# Variants of a helical minibinder against OHCU decarboxylase

The target was 2-oxo-4-hydroxy-4-carboxy-5-ureidoimidazoline (OHCU) decarboxylase, and the starting design was a 67-residue minibinder.

Starting design: SNFSKEQQEAIKEMKASIKLFADVSEFYIEMIINDEDEDKEEILENFLEFIENFPKEMKKLLKKILQ

Target: MTIRLAELNRLDRERFTAALAGIFEASPWVAERAWDARPFPSLEALDSALCAVVADANVDEKLALIRAHPDLAGKAARAGTLGAESGREQSEAGLDRLSPEEAAQFARLNSAYREKFGFPFVICARENRKQRILEGFSKRLANSCAEEIETALGEIGRIAHFRLLDAVSET

Here is the predicted structure of the unmutated complex.
Amino acid sequence: MTIRLAELNRLDRERFTAALAGIFEASPWVAERAWDARPFPSLEALDSALCAVVADANVDEKLALIRAHPDLAGKAARAGTLGAESGREQSEAGLDRLSPEEAAQFARLNSAYREKFGFPFVICARENRKQRILEGFSKRLANSCAEEIETALGEIGRIAHFRLLDAVSET
Amino acid sequence: SNFSKEQQEAIKEMKASIKLFADVSEFYIEMIINDEDEDKEEILENFLEFIENFPKEMKKLLKKILQ
């Protein structure tokens, strides 16, 4: 499952993109564009190059990236139909084992958030317990839509960082 | 038809914000009830801040409708 950075640096665009397919949800264009910045001398450099692609993207591409994410504690998490990375992340946060009342709370929060901002609520769940995730909803309610796009992209960057550490080794 | 597209979006955002406020407030109440949470002071501070910010958000959105 792990590829060495030196090997990744030798791949053509197609194979490089495929190797990093799980890093950004359904958004192969991120790795595809970052390929031009090879060779990467470190994981930090690769991480930065991927984030720079996202930062330089137009609004429609940014929104598409955000919208590709599954709802936290949604039907897919309860049914076990998330992709491997998302499924592991939500399971580690306990989001696949909610009580009926907790599941109803998340469903209402996800619905209201989508109504306000026009995209799913994204937070890096790897290290967040469900109480901290729910507090995230409260703190981010006050953001403008423009602020919330950038906040969501920041969280996507954190998700990608952890996925990169899992997927790529410097040695 | 009485409101512009921008005003209609502000109305939609106000409705969504009301739903979020109610649901998040219910969550905070449940956390306070559950005595096993080690971060009770932080939860209370976050809830107070949330309560304080909501009228400001509603005023901001209402001004978009009035303008």
């Amino acid at each position: 499952m792990t590829i060495r950075l030196a090997e990744l640096n030798r791949l053509d665009r197609e194979r490089f993109t495929a190797a990093l397919a799980g890093i950004f949800e359904a958004s192969p264009w991120v790795a595809e564009r970052a390929w031009d910045a090879r060779p990467f001398p470190s994981l930090e450099a690769l991480d930065s190059a991927l984030c720079a692609v996202v930062a330089d993207a137009n609004v429609d591409e940014k929104l598409a990236l955000i919208r590709a994410h599954p709802d936290l504690a949604g039907k897919a998490a309860r049914a076990g139909t998330l992709g491997a990375e998302s499924g592991r992340e939500q399971s580690e946060a306990g989001l696949d084992r909610l009580s009926p009342e907790e599941a109803a709370q998340f469903a209402r929060l996800n619905s209201a958030y989508r109504e306000k901002f026009g995209f799913p609520f994204v937070i890096c769940a790897r290290e967040n317990r469900k109480q901290r995730i729910l507090e995230g909803f409260s703190k981010r309610l006050a953001n403008s839509c423009a602020e919330e796009i950038e906040t969501a992209l920041g969280e996507i960057g954190r998700i990608a960082h952890f996925r990169l550490l899992d997927a790529v080794s410097e040695t | 038809s009485n409101f512009s597209k921008e005003q209609q979006e502000a109305i939609k955002e106000m409705k969504a914000s009301i739903k979020l406020f109610a649901d998040v407030s219910e969550f905070y109440i449940e956390m306070i009830i559950n005595d096993e949470d080690e971060d009770k002071e932080e939860i209370l501070e976050n809830f107070l801040e949330f309560i304080e910010n909501f009228p400001k958000e509603m005023k901001k959105l209402l001004k978009k409708i009035l303008q």

All structures and binding effects here were computed rather than measured, and may be mistaken. Residues numbered above 100 belong to the target, and all others mentioned belong to the binder.

The binder laid two helices against a largely helical surface. On helix 1, Leu20, Val24 and Phe27 met target residues including Ala112, Leu134, Ser138 and Leu141. Lys19 formed a salt bridge with Glu115, while Asp23 and Glu26 both paired with Arg108. The connecting loop reached Gln131. On helix 2, Phe50 rested against Ser138 and Leu141, and Glu57 paired with Lys116.

Each design was compared with the reference, the best design up to that point, beginning with this one.

## 1. D23A

Asp23, on helix 1, lay against target Arg108 and Leu109 and formed a salt bridge with the arginine. Alanine came out far ahead in the prediction, and this design became the reference. Ala23 still touched both residues, while Val24 gained Phe137, Glu30 gained Gln105 and Glu57 gained Leu141. Burying a carboxylate beside Leu109 probably cost more than the salt bridge repaid.

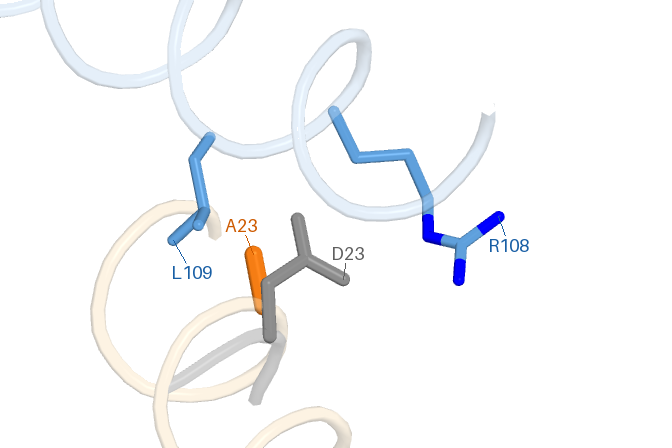
D23A beside Arg108 and Leu109, with the old side chain in gray, the new one in orange and target residues in blue. Throughout, dashed lines are the polar contacts of just the one model drawn; the description keeps to bonds found in a majority of the models.

## 2. F27H

Phe27, a turn further along, contacted target Gln105, Phe106, Leu109 and Leu134. The histidine design ranked worse and was set aside. His27 reached the same residues, so the likely difference was chemical: a polar ring is a poorer match for this largely hydrophobic patch.

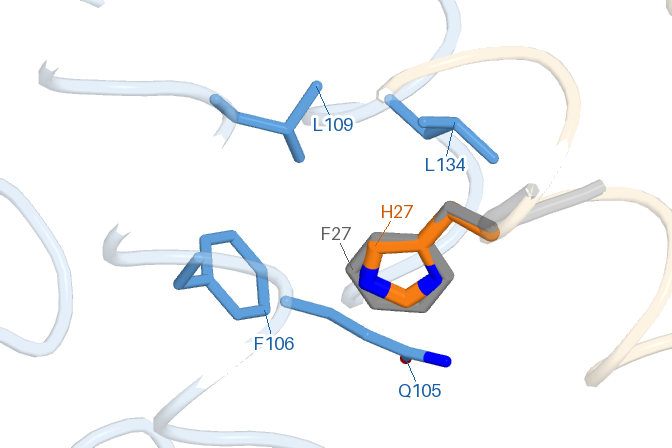
F27H among target Gln105, Phe106, Leu109 and Leu134.

## 3. A16L and E57A

Ala16, on helix 1, sat against target Glu115 and Lys116. Glu57, on helix 2, paired with Lys116 and touched Leu141 and Ala142. Together the changes came out behind the reference. Leu16 found no new partner, Ala57 kept only Ala142, Val24 lost Phe137, and Lys60 lost its hydrogen bond to the Ala142 backbone. The thinner interface may explain the result, though neither change was isolated.

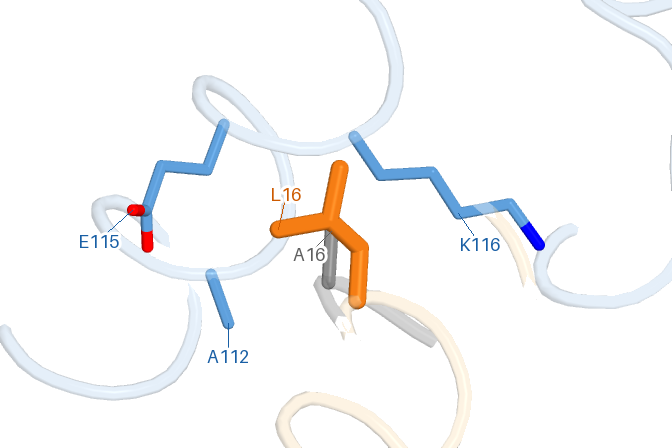
A16L near target Ala112, Glu115 and Lys116.

## 4. A16P

Ala16, next to target Glu115 and Lys116, was changed alone. Proline ranked worse. It kept both neighbours, but the Glu57 contact with Leu141 and the Lys60 hydrogen bond disappeared. Proline lacks the backbone NH that a helix relies on and may have distorted helix 1.

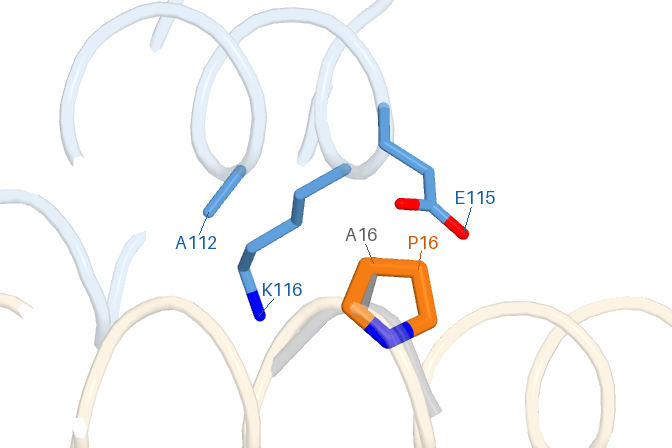
A16P with target Ala112, Glu115 and Lys116.

## 5. I43L

Ile43, on helix 2, only grazed target Gln131. The prediction put leucine about level with the reference, which stayed in place. Leu43 was just as peripheral, probably why the swap mattered little. Tyr28 settled against Ser138, while the Lys60 hydrogen bond was lost.

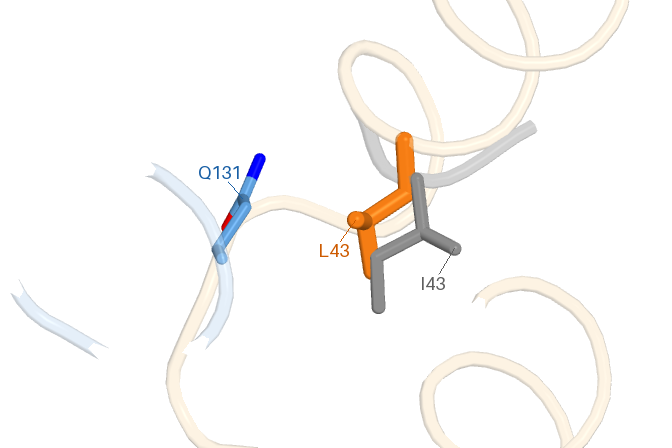
I43L beside target Gln131.

## 6. A23V, V24L and E57L

Ala23 touched target Arg108 and Leu109, and its neighbour Val24 sat among Leu109, Leu134, Phe137 and Ser138. Glu57 bridged to Lys116 and touched Leu141 and Ala142. This design ranked about the same and was not kept. Val23 held its contacts, Leu24 lost Leu134, and Leu57 gave up only the salt bridge. The contacts of Glu30 and Lys60 also went. These nonpolar replacements seemed tolerable, although gains and losses could have cancelled.

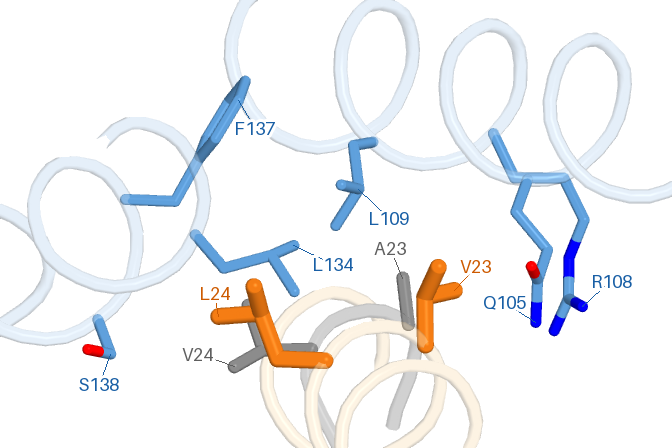
V24L and A23V with target Arg108, Leu109, Leu134, Phe137 and Ser138.

## 7. K19E and E57D

Lys19, on helix 1, formed a salt bridge with target Glu115, as Glu57 did with Lys116. The double change came out behind in the prediction. Glu19 paired with Arg108 instead. The shorter Asp57 kept Lys116 but lost Leu141 and Ala142, and the Lys60 hydrogen bond went too. Either the charge reversal or the reduced packing could have been responsible.

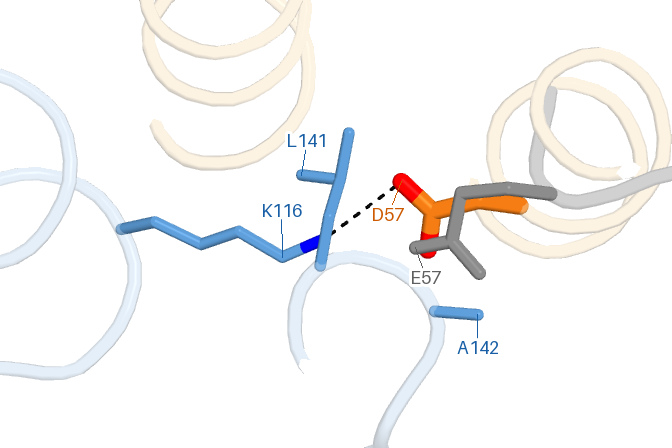
E57D near target Lys116, Leu141 and Ala142.

## 8. F27V

The Phe27 ring spanned target Gln105, Phe106, Leu109 and Leu134. With valine the ranking was essentially unchanged, and the reference stood. Val27 reached only Gln105 and Leu134, and Glu30 lost Gln105, but Leu20 picked up Leu109 and Tyr28 leaned on Ser138. Set beside F27H, this suggested that nonpolar character mattered more here than a ring.

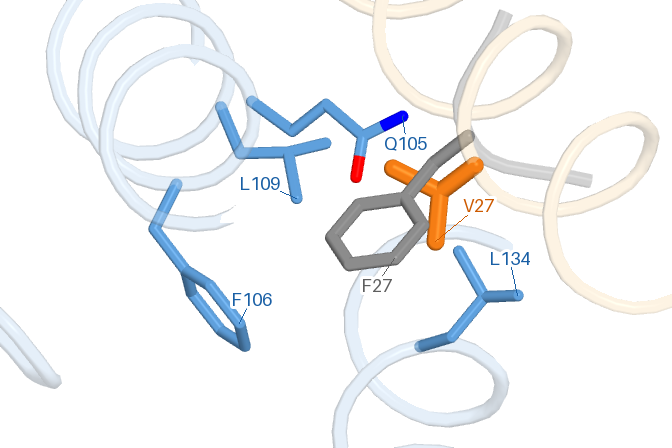
F27V facing target Gln105, Phe106, Leu109 and Leu134.

## 9. A23Q and V24H

Ala23 and Val24 both touched target Leu109, with Arg108 on one side and Leu134, Phe137 and Ser138 on the other. This pair of changes ranked far worse. The binder could not be placed reliably, so no new contacts could be read. Larger, polar side chains plausibly fitted the hydrophobic centre poorly, but their separate effects were unknown.

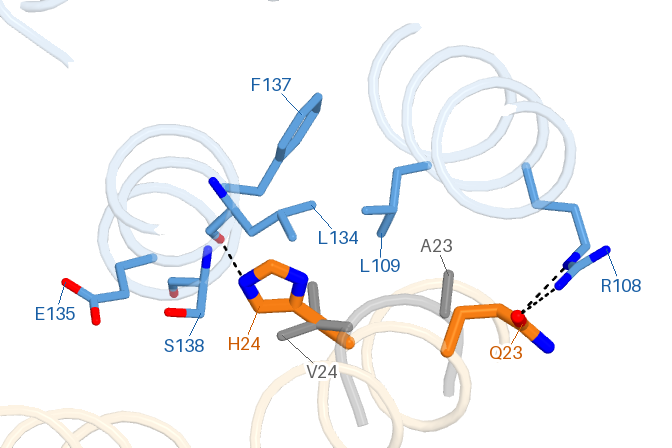
V24H and A23Q with target Arg108, Leu109, Leu134, Phe137 and Ser138.

## 10. S17D, A23D and M31W

Along helix 1, Ser17 hydrogen-bonded to target Lys116, Ala23 met Arg108 and Leu109, and Met31 rested on Gln131. The design fell far behind in the prediction, and its position on the target was too uncertain to interpret. Aspartate at 23 had already ranked far below alanine and was a likely contributor, though the charge at 17 or the bulk at 31 may also have hurt.

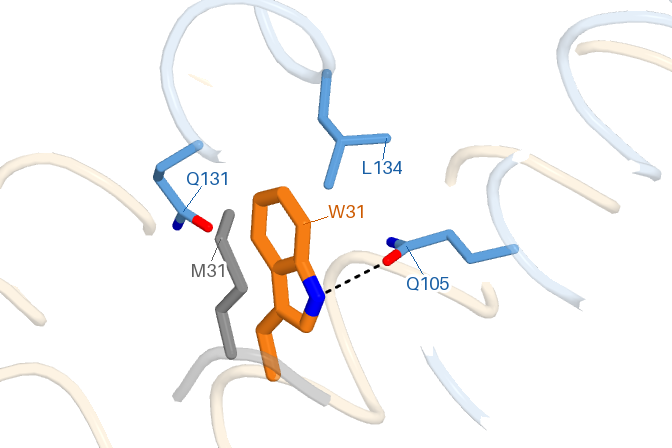
M31W near target Gln105, Gln131 and Leu134.

## 11. K19E

Lys19 lay along target Glu115 and paired with its charge. Reversed on its own, it gave a design that ranked worse. Glu19 bridged to Arg108 and touched Ala112, while Tyr28 gained packing with Ser138 and Glu57 lost Leu141. The new salt bridge apparently did not replace the old one, which suggested that K19E had also contributed in design 7.

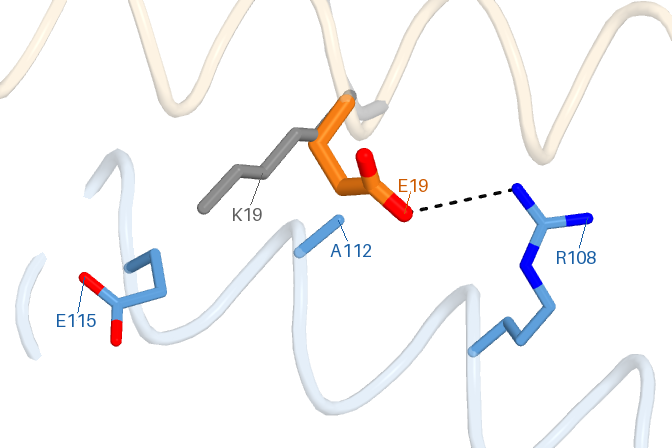
K19E with target Arg108, Ala112 and Glu115.

## 12. V24I

Val24 nestled among target Leu109, Leu134, Phe137 and Ser138. Isoleucine came out roughly even, leaving the reference as it was. Ile24 met the same residues, so the site seemed to have room for an extra carbon without rewarding it.

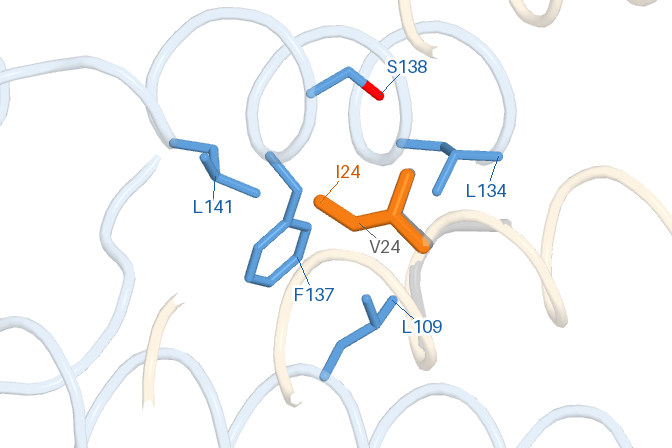
V24I among target Leu109, Leu134, Phe137, Ser138 and Leu141.

## 13. A23R and D39E

Ala23 sat against target Arg108 and Leu109, while Asp39, in the loop, just brushed Gln131. The prediction placed this design far behind. Arg23 kept both neighbours but brought a positive charge close to Arg108. Glu57 lost Lys116 and Leu141, and Lys60 lost its hydrogen bond. Glu39 stayed marginal, so repulsion and crowding at 23 were the likelier cause, although that change was not tested alone.

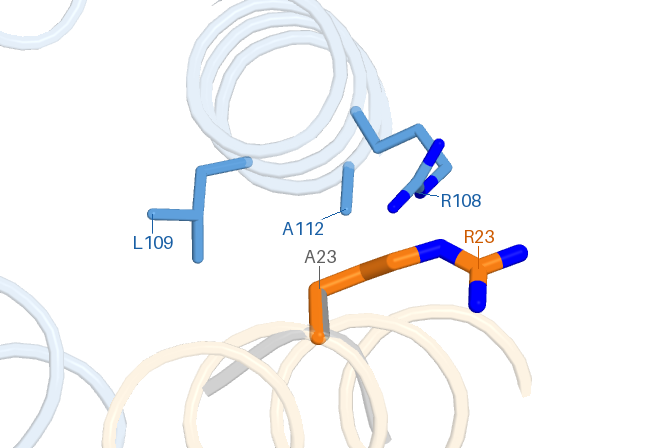
A23R beside target Arg108, Leu109 and Ala112.

## 14. K19M

Lys19, the partner of target Glu115, was replaced by an uncharged side chain of similar length. The result ranked worse. Met19 left Glu115 and made only glancing contact with Ala112. Taken with K19E, this pointed to the positive charge as the useful feature.

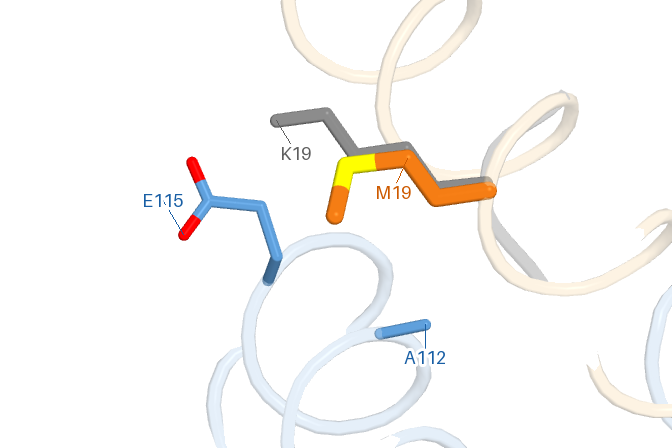
K19M near target Ala112 and Glu115.

## 15. V24I, E38V and I43L

Val24 contacted target Leu109, Leu134, Phe137 and Ser138. Glu38, in the loop, had no lasting partner, and Ile43 hardly reached Gln131. The combination came out ahead and became the reference, carrying all three changes forward.

Ile24 kept the same neighbours, Val38 skimmed Gln131, and Leu43 now sat firmly against it. Tyr28 gained packing with Ser138 and Met31 with Lys130, although Glu57 lost Leu141 and Asp35 came near the like-charged Glu102. V24I and I43L had each been neutral alone, so the gain may have come from E38V or from the changes acting together.

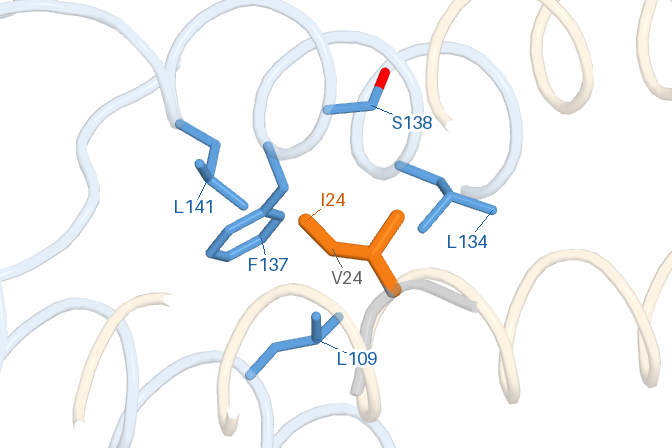
V24I with target Leu109, Leu134, Phe137, Ser138 and Leu141.

## 16. F27M

In the new reference, Phe27 still touched target Gln105, Phe106, Leu109 and Leu134. Methionine ranked about equally and was not adopted. Met27 kept all but Leu109, again consistent with a site that accepted nonpolar side chains of several shapes.

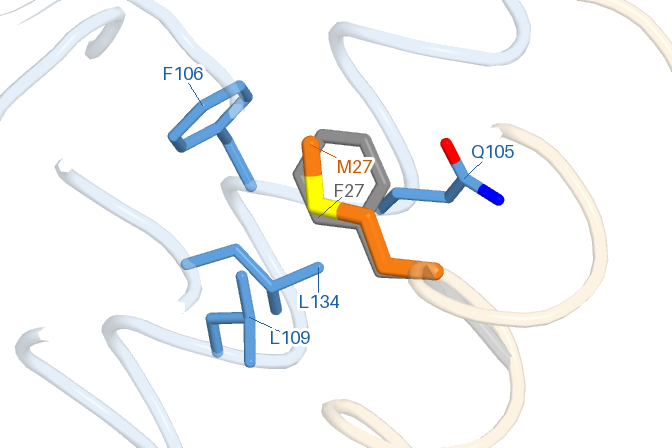
F27M among target Gln105, Phe106, Leu109 and Leu134.

## 17. F50M and E57L

On helix 2, Phe50 lay against target Ser138 and Leu141, and Glu57 bridged to Lys116 and touched Ala142. This design ranked better, and both changes were kept. Met50 held the same contacts, and Leu57 retained Ala142 without the salt bridge. On helix 1, Phe21 and Ile24 gained Leu141, and Met31 gained Leu134. The flexible methionine may have let that helix settle closer, but neither change was tested alone.

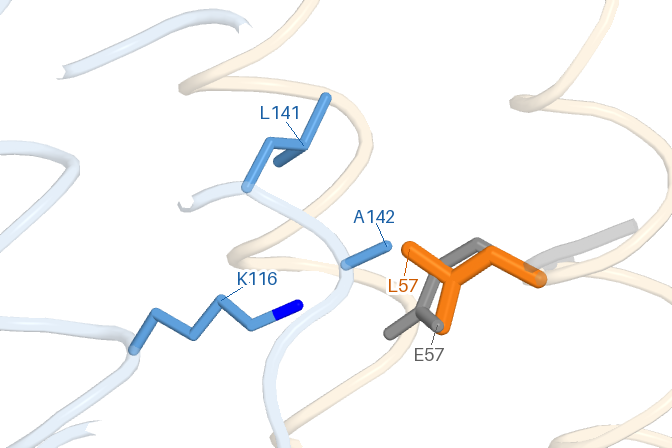
E57L near target Lys116, Leu141 and Ala142.

## The final design and what the target wants

Design 17 was the best overall. It carried D23A, V24I, E38V, I43L, F50M and E57L, ranked far better than the start, and had a confidently predicted interface.

Final design: SNFSKEQQEAIKEMKASIKLFAAISEFYIEMIINDEDVDKEELLENFLEMIENFPKLMKKLLKKILQ

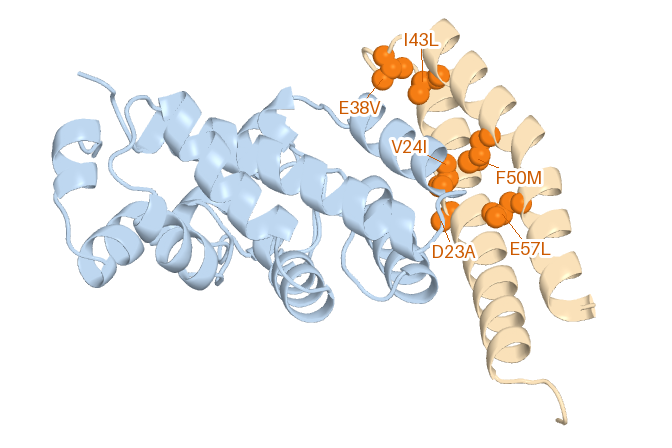
The whole final complex, with the target in pale blue, the binder in pale orange and side chains that differ from the start as orange spheres.

The predictions favored a nonpolar face on helix 1, built from binder positions 20, 21, 23, 24, 27 and 31, over target Phe106, Leu109, Leu134, Phe137 and Leu141. Position 23 did best small and uncharged, with alanine giving the clearest gain and valine tolerated in combination. Position 24 accepted valine or isoleucine, and position 27 accepted phenylalanine, valine or methionine. In the loop and helix 2, nonpolar residues at 38, 43, 50 and 57 were favored as parts of combined changes.

Around this core, the predictions favored lysine at 19 opposite target Glu115. The final model also paired Glu13 with Lys116, Glu26 with Arg108 and Glu42 with Arg132, though those positions were never varied. The salt bridge from position 57 appeared dispensable when leucine took its place.

The features to avoid, judging by the designs that came out behind, were charge at 23, large polar residues at 23 and 24 together, histidine at 27, proline at 16 and loss of the positive charge at 19.